# Nanobody mutations against an Actinomycetes HIT family protein

The target is a HIT family protein from Actinomycetes.

Target sequence: MGSVFSAIINGDLPGRFVWEDEDVVAFLTIAPITQGHTLIVPRKEVDHWQEVDGELWTKVMDVARIVGQAVRPAFDAPRAGLLIAGLEVPHLHVHVFPAYDLGDFNISNANPDPSQESQDDAMTKLRGALRDLGYANNVPD

Starting nanobody, numbered sequentially: DVQLQASGGGSVQAGGSLRLSCVASQNIERFLTVGWYRQVPGSQRERVALIYLTRPFYAGSVEGRFTISRDNAKNSIYLQMNNLKPEDSAVYYCRARNADDYWGQGTQVTVSS

A model of the two together, with the target as the first chain:
């Protein structure tokens, strides 16, 4: 059995997807630091970001950039934060989230119990913002 | 669909201990978050403890007295409750969560002075 993220990608576990393409997906974390906190994940199960094939790395980071473009207007945020930790799930995932202060860059401050309503709202807002930016073909309905 | 069955509640005097159990109908390992909540009549259900991935989180009122654990081999979630106080009296509900959300039916805990 692969990682929990592979199970989400394969449809064995549910996820709130905001982006899908041939190589990369993006879905909301269930423990957000801020509303709209998204994980950008390659479909291929690779672990350490610095050891990823360069072409795949470029694709992952381009999606992270695009999601970051959506995050600011979707949540009226002063910044889009970006980080990689990798200490809990051995499957590369790039964190992109609305950032309002430096404390938002501490994964330990994540909310482990967001309401389902707030998560549905975040997904709707991000999907809408991504479509407005011209990426409708990559956004699930 | 996932079914959660909570048990282990009962009556105990203040200072006592109880261990709550919750058995899932599916492999509990599939859930990113598992937890225990409680509700007193007339109040909203409140978080007691949960595990997200490997990290436990506790309500301040129970920290140091309660311990949450999961046992994937037994398909179970546990809440060890020590040094119980009358204010811990409530119906306790287990919960398992990914993007979807599942609740047990609850088990009554009553702590008398």
């Amino acid at each position: 059995m692969g990682s929990v993220f592979s199970a989400i990608i394969n449809g064995d576990l549910p996820g709130r997807f905001v982006w899908e393409d041939e190589d990369v997906v993006a879905f909301l974390t269930i423990a957000p630091i801020t509303q709209g906190h998204t994980l950008i994940v390659p479909r291929k199960e690779v672990d350490h970001w610095q050891e990823v094939d360069g072409e795949l790395w470029t694709k992952v980071m381009d999606v992270a950039r695009i999601v970051g473009q959506a995050v600011r207007p979707a949540f009226d945020a002063p910044r889009a934060g970006l980080l990689i930790a990798g200490l809990e799930v051995p499957h590369l995932h790039v964190h992109v989230f609305p950032a309002y202060d430096l404390g938002d860059f501490n994964i330990s401050n994540a909310n482990p119990d967001p309401s389902q309503e707030s998560q549905d709202d975040a997904m709707t807002k991000l999907r809408g913002a991504l479509r407005d930016l011209g990426y409708a073909n990559n956004v699930p309905d | 669909d996932v079914q959660l069955q909570a048990s282990g509640g009962g009556s105990v005097q203040a200072g006592g201990s109880l261990r709550l159990s919750c058995v899932a109908s599916q492999n509990i390992e599939r859930f990113l978050t598992v937890g225990w909540y409680r509700q007193v009549p007339g109040s909203q259900r409140e978080r007691v403890a949960l595990i997200y991935l490997t990290r436990p989180f506790y309500a301040g009122s129970v920290e140091g007295r309660f311990t949450i654990s999961r046992d994937n081999a037994k398909n179970s979630i546990y809440l060890q409750m020590n040094n119980l106080k009358p204010e811990d009296s409530a119906v306790y509900y287990c919960r398992a969560r990914n993007a979807d959300d599942y609740w047990g039916q609850g088990t009554q805990v009553t702590v008398s002075s």

All structures and binding effects described here are computed predictions, and none has been measured.

## CDR2 and its neighbouring loops

The first step mutates proline 56 to threonine in CDR2 and aspartate 101 to glutamate in CDR3. Computed binding goes up. Position 56 has no steady target contact before or after, and position 101 only grazes the target's Gln116 either way. However, the binder's Thr54 now packs against the target's Glu88 and hydrogen-bonds to it through the backbone. Removing the rigid proline may let CDR2 settle, though neither mutation is tested alone. Both enter the parent sequence.

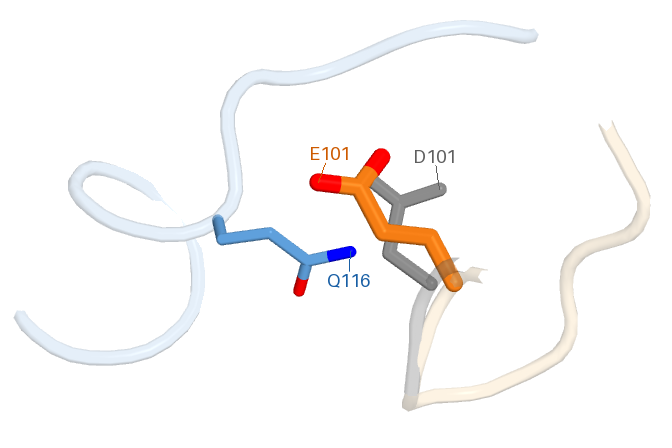
Aspartate 101 to glutamate near the target's Gln116, with the old side chain gray, the new one orange and target residues blue. The close-ups each come from a single predicted structure, whose polar contacts are dashed; a bond that most other predictions lack is treated as absent in the text.

Mutating tyrosine 52 to arginine sends computed binding sharply down. The tyrosine lies against the target's Ile30 and Ala31, while the arginine variant has no reliable placement. This nonpolar patch probably suits a broad ring better than a flexible, charged chain.

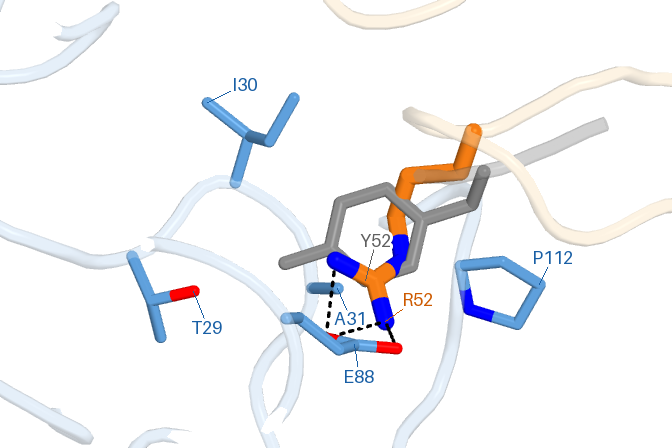
Tyrosine 52 to arginine, with the target's Ile30, Ala31 and Glu88.

With threonine 33 to serine in CDR1, computed binding goes up. Threonine brushes the target's Ile30 and Pro112, and serine brushes only Ile30. Dropping a methyl group might ease crowding, but such faint contacts do not explain the gain. Ser33 joins the parent sequence.

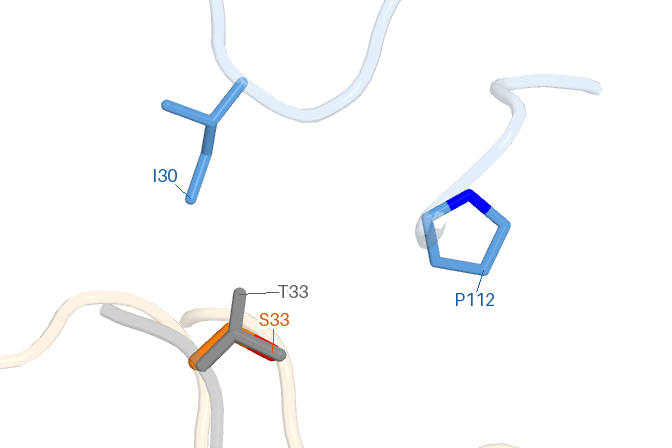
Threonine 33 to serine beside the target's Ile30 and Pro112.

The next step pairs leucine 32 to isoleucine with leucine 50 to histidine, and computed binding goes far down. In the parent, Leu32 rests on the target's Val4 and Ile30, and Leu50 on its Pro112. The variant cannot be placed with confidence. Either the shifted branch at 32 or the polar ring at 50 could disturb these hydrophobic contacts.

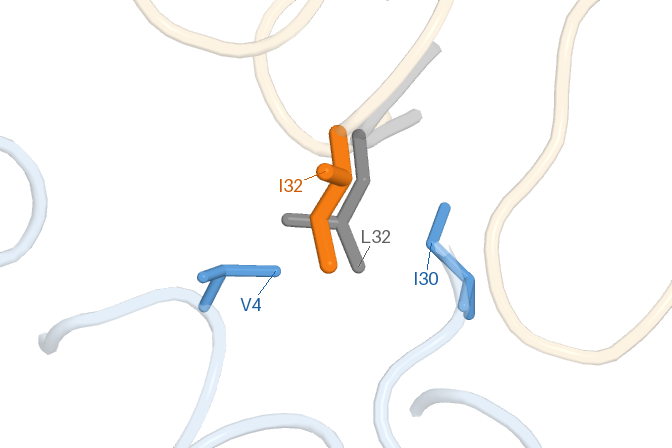
Leucine 32 to isoleucine, with the target's Val4 and Ile30.

## CDR2 at the target's Glu88 and Val89

Computed binding goes down when leucine 53 becomes methionine. Leucine packs against the target's Glu88 and Val89, and methionine keeps both and also reaches its Phe5. The extra contact brings no benefit, perhaps because a flexible chain fits less snugly than a branched one.

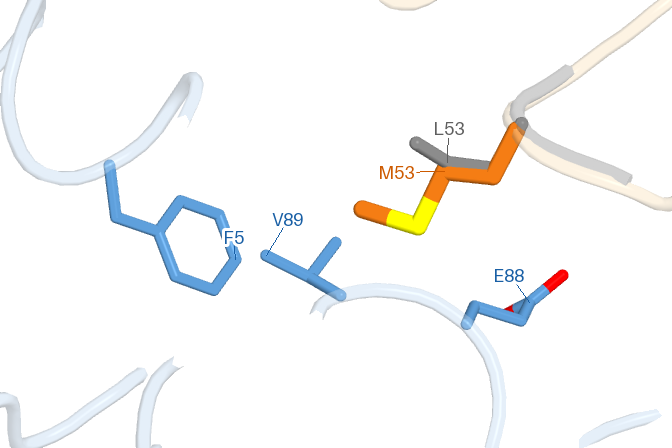
Leucine 53 to methionine among the target's Phe5, Glu88 and Val89.

Leucine 53 to tyrosine takes computed binding down steeply. The ring still touches the target's Glu88 and Val89 and adds a hydrogen bond to the Glu88 backbone. But the binder's Thr54 loses its packing and hydrogen bonds with Glu88, suggesting that the bulkier residue displaces its neighbour.

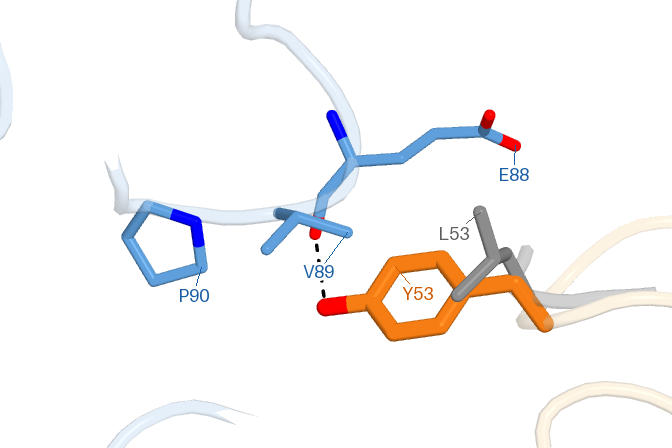
Leucine 53 to tyrosine near the target's Glu88, Val89 and Pro90.

## CDR1 and CDR3 along the target's N-terminal region

Arginine 30 to tryptophan, together with alanine 99 to aspartate, leaves computed binding about level. The binder's Arg30 touches the target's Leu13, and tryptophan extends this to Ala7 and Asp12. The binder's Ala99 sits on the target's Pro14 and Gly15, with a backbone hydrogen bond to Arg16. Aspartate keeps that packing, forms a salt bridge with Arg16, and hydrogen-bonds to Gly15, Arg16 and Gln116. The added contacts bring no net gain, although the two mutations could offset each other. Neither is kept.

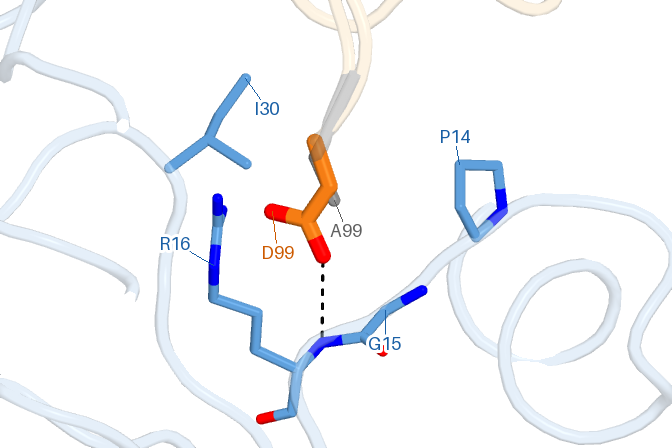
Alanine 99 to aspartate, with the target's Pro14, Gly15 and Arg16.

Computed binding holds roughly steady for glutamate 29 to methionine. Glutamate only skims the target's Met1, and methionine finds no lasting partner, so this position seems peripheral. The parent sequence retains glutamate.

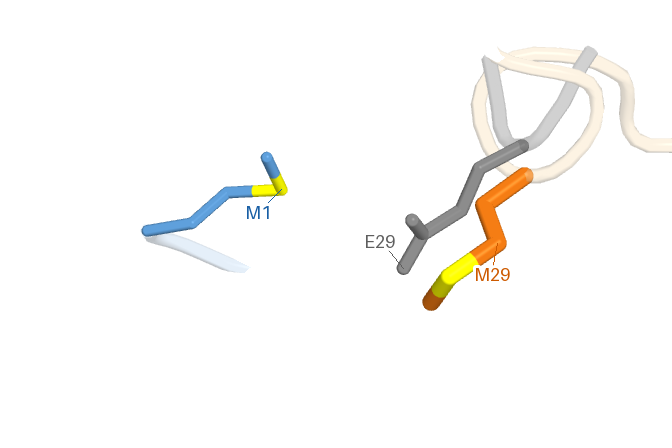
Glutamate 29 to methionine near the target's Met1.

## CDR2 and CDR3 between the target's Glu88 and Pro112

Combining leucine 50 to tyrosine with leucine 53 to glutamate drives computed binding far down. The leucines cover the target's Pro112 and its Glu88 and Val89, respectively, and the variant has no dependable pose. A carboxylate at 53 could repel Glu88, and a ring at 50 could crowd Pro112, but the step cannot separate the two.

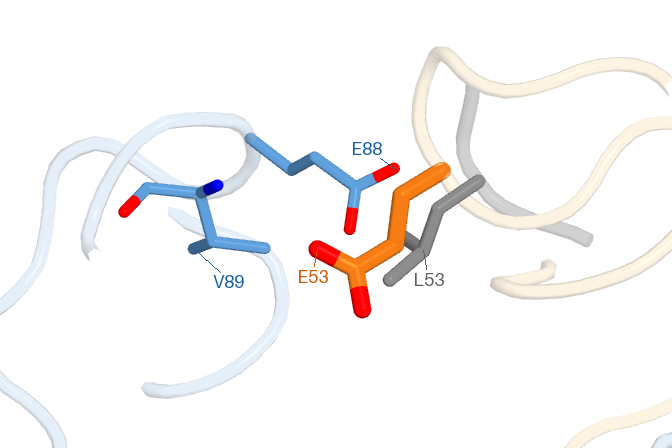
Leucine 53 to glutamate beside the target's Glu88 and Val89.

After leucine 50 to proline and arginine 55 to lysine, computed binding is essentially unchanged. Proline preserves the packing on the target's Pro112. Arg55 forms a salt bridge with the target's Glu88 and a hydrogen bond to its Ile107 backbone, whereas lysine merely brushes Glu88 and Ser108. Elsewhere, the binder's Arg47 gains packing on Pro112, its Arg95 bonds to the Pro112 backbone, and its Arg97 meets the target's Pro114. These gains may compensate for the loss. The parent sequence stays as it is.

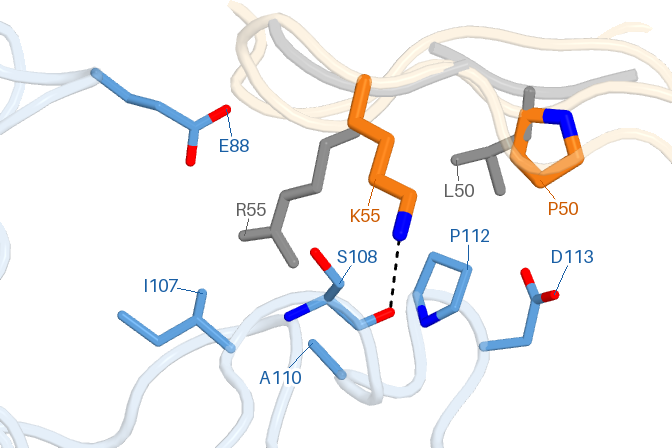
Arginine 55 to lysine and leucine 50 to proline, with the target's Glu88, Ile107, Ser108 and Pro112.

Arginine 97 to leucine in CDR3 brings computed binding down. Both side chains pack against the target's Ile30, but only arginine hydrogen-bonds to the backbones of its Ile30 and Pro112. The drop probably reflects the loss of this link between two target loops.

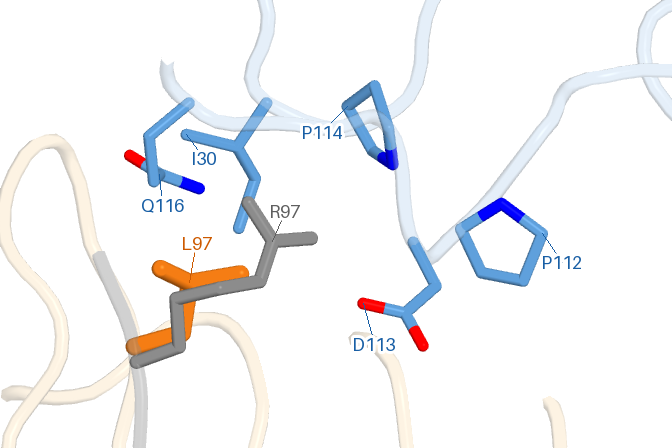
Arginine 97 to leucine near the target's Ile30, Pro112 and Asp113.

For leucine 53 to threonine, computed binding goes down heavily. Threonine touches the target's Glu88 and hydrogen-bonds to it, but loses leucine's contact with Val89. The binder's Thr54 also loses its backbone bond and packing with Glu88, and its Arg30 leaves the target's Leu13. Taken with methionine and tyrosine, this suggests that the site needs leucine's particular size and shape.

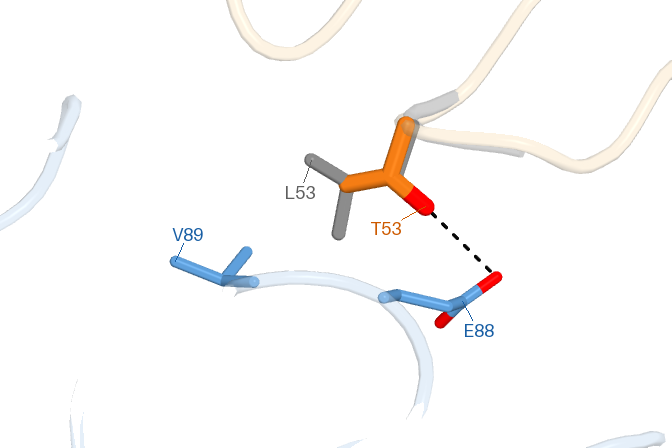
Leucine 53 to threonine, with the target's Glu88 and Val89.

Tyrosine 52 to asparagine sends computed binding a long way down. Asparagine trades the packing on the target's Ile30 and Ala31 for a hydrogen bond to its Pro112 backbone, and the binder's Thr54 again loses its backbone bond and packing with Glu88. As with arginine, a polar group seems a poor substitute for the ring.

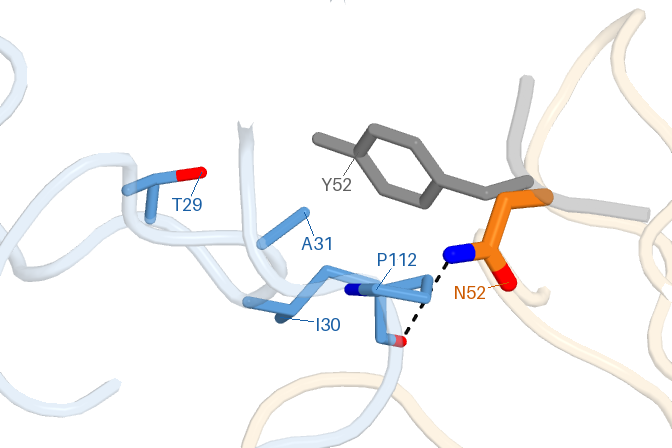
Tyrosine 52 to asparagine near the target's Ile30, Ala31 and Pro112.

## CDR3 at the target's Pro14 to Arg16

When alanine 99 is mutated to glutamine, computed binding goes down. Glutamine keeps alanine's packing on the target's Pro14 and Gly15, adds packing on Arg16, and hydrogen-bonds to Gly15, Arg16 and Gln116. These contacts do not account for the decline. As in the step with aspartate, more polar bonds here yield no predicted advantage.

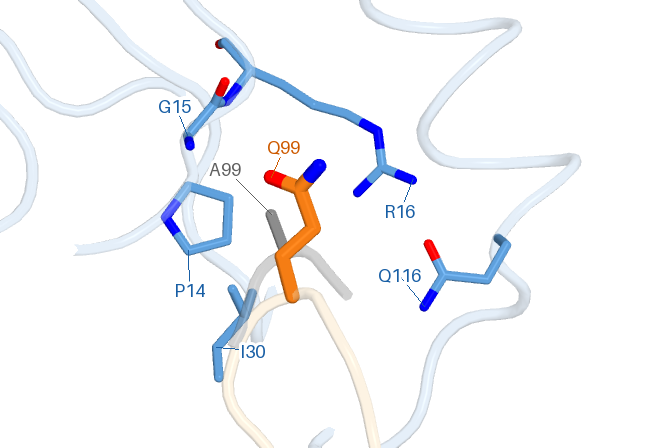
Alanine 99 to glutamine, with the target's Pro14, Gly15, Arg16 and Gln116.

## CDR2 around the target's Glu88 and Ile107

Arginine 55 to lysine, this time with phenylalanine 57 to methionine, pushes computed binding far down. Lysine gives up the salt bridge to the target's Glu88 and the bond to its Ile107 backbone, leaving only glancing contacts. Methionine packs on the target's Pro112, as phenylalanine does, while the binder's Thr54 loses its backbone bond and packing with Glu88. Since lysine is tolerated alongside Pro50, the cause may be the missing ring, the absence of compensating contacts, or both.

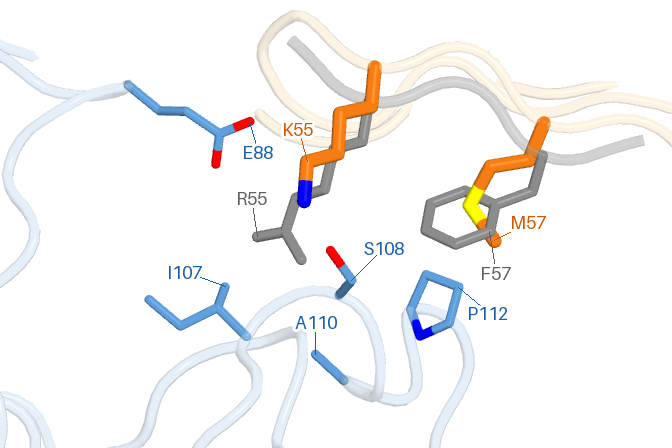
Arginine 55 to lysine and phenylalanine 57 to methionine, with the target's Glu88, Ile107 and Pro112.

Computed binding goes down sharply with tyrosine 52 to asparagine plus leucine 53 to arginine. The parent's residues cover the target's Ile30, Ala31, Glu88 and Val89, but no trustworthy pose emerges for the variant. Asn52 is already costly alone, so the effect of a positive charge at 53 remains unknown.

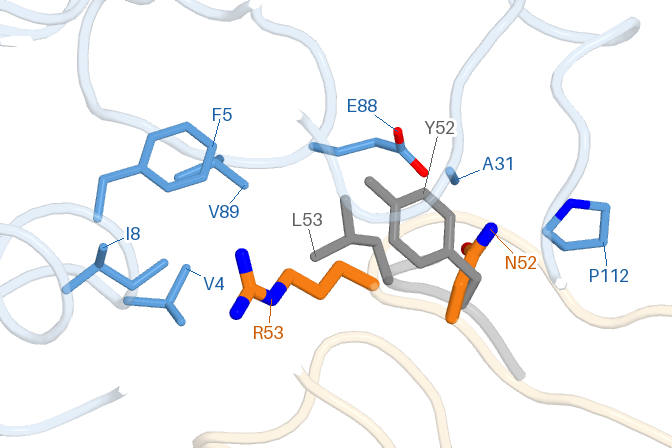
Leucine 53 to arginine and tyrosine 52 to asparagine, laid onto the parent's pose near the target's Ala31, Glu88 and Val89.

With arginine 55 to glycine, computed binding goes far down. Glycine has no side chain to pair with the target's Glu88 or reach its Ile107 backbone, and the model finds no convincing complex. Both the lost anchor and a more flexible CDR2 could contribute.

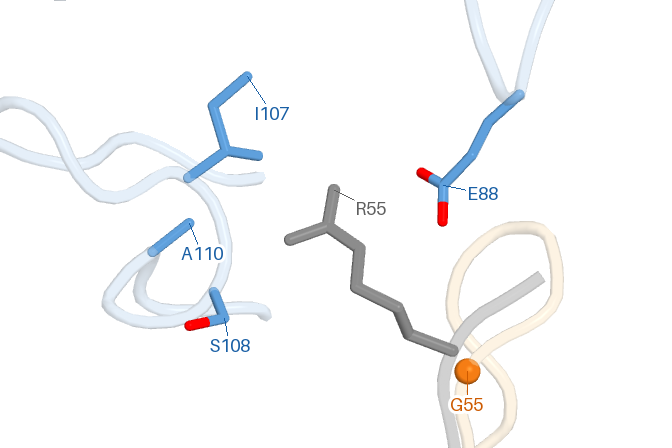
Arginine 55 to glycine, with the target's Glu88, Ile107 and Ser108.

## What the target wants from a binder

The best design carries proline 56 to threonine, aspartate 101 to glutamate and threonine 33 to serine. Its computed binding is far above that of the starting nanobody, and its modelled interface is moderately confident.

Final sequence: DVQLQASGGGSVQAGGSLRLSCVASQNIERFLSVGWYRQVPGSQRERVALIYLTRTFYAGSVEGRFTISRDNAKNSIYLQMNNLKPEDSAVYYCRARNADEYWGQGTQVTVSS

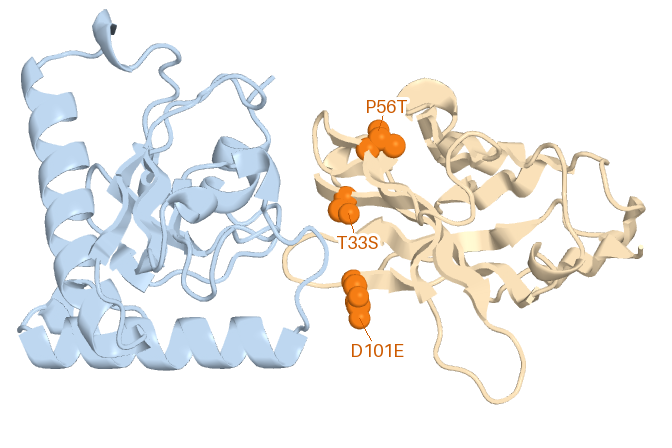
The final complex, with the target pale blue, the binder pale orange and side chains that differ from the start as orange spheres.

The predictions favor an interface built around CDR2. The binder's position 52 suits an aromatic ring on the target's Ile30 and Ala31, and position 53 suits leucine on its Glu88 and Val89. The binder's Thr54 and Arg55 hold Glu88, and Arg55 also reaches the target's Ile107 backbone. In CDR3, the predictions favor arginine at 97 to link the target's Ile30 and Pro112, while a small alanine suffices at 99. Serine is preferred to threonine at 33.

The binder's Leu32, Leu50 and Phe57 supply nonpolar packing, though they are only mutated in pairs. Its Tyr37 and Arg95 bond to the target's Asp113 and remain untested.

The predictions argue against replacing the ring at 52 with a polar or charged chain, reshaping Leu53, removing the side chain at 55, or loosening Thr54 from the target's Glu88. Extra contacts alone are a poor guide, since the larger side chains tried at binder positions 30, 53 and 99 make more of them without raising computed binding.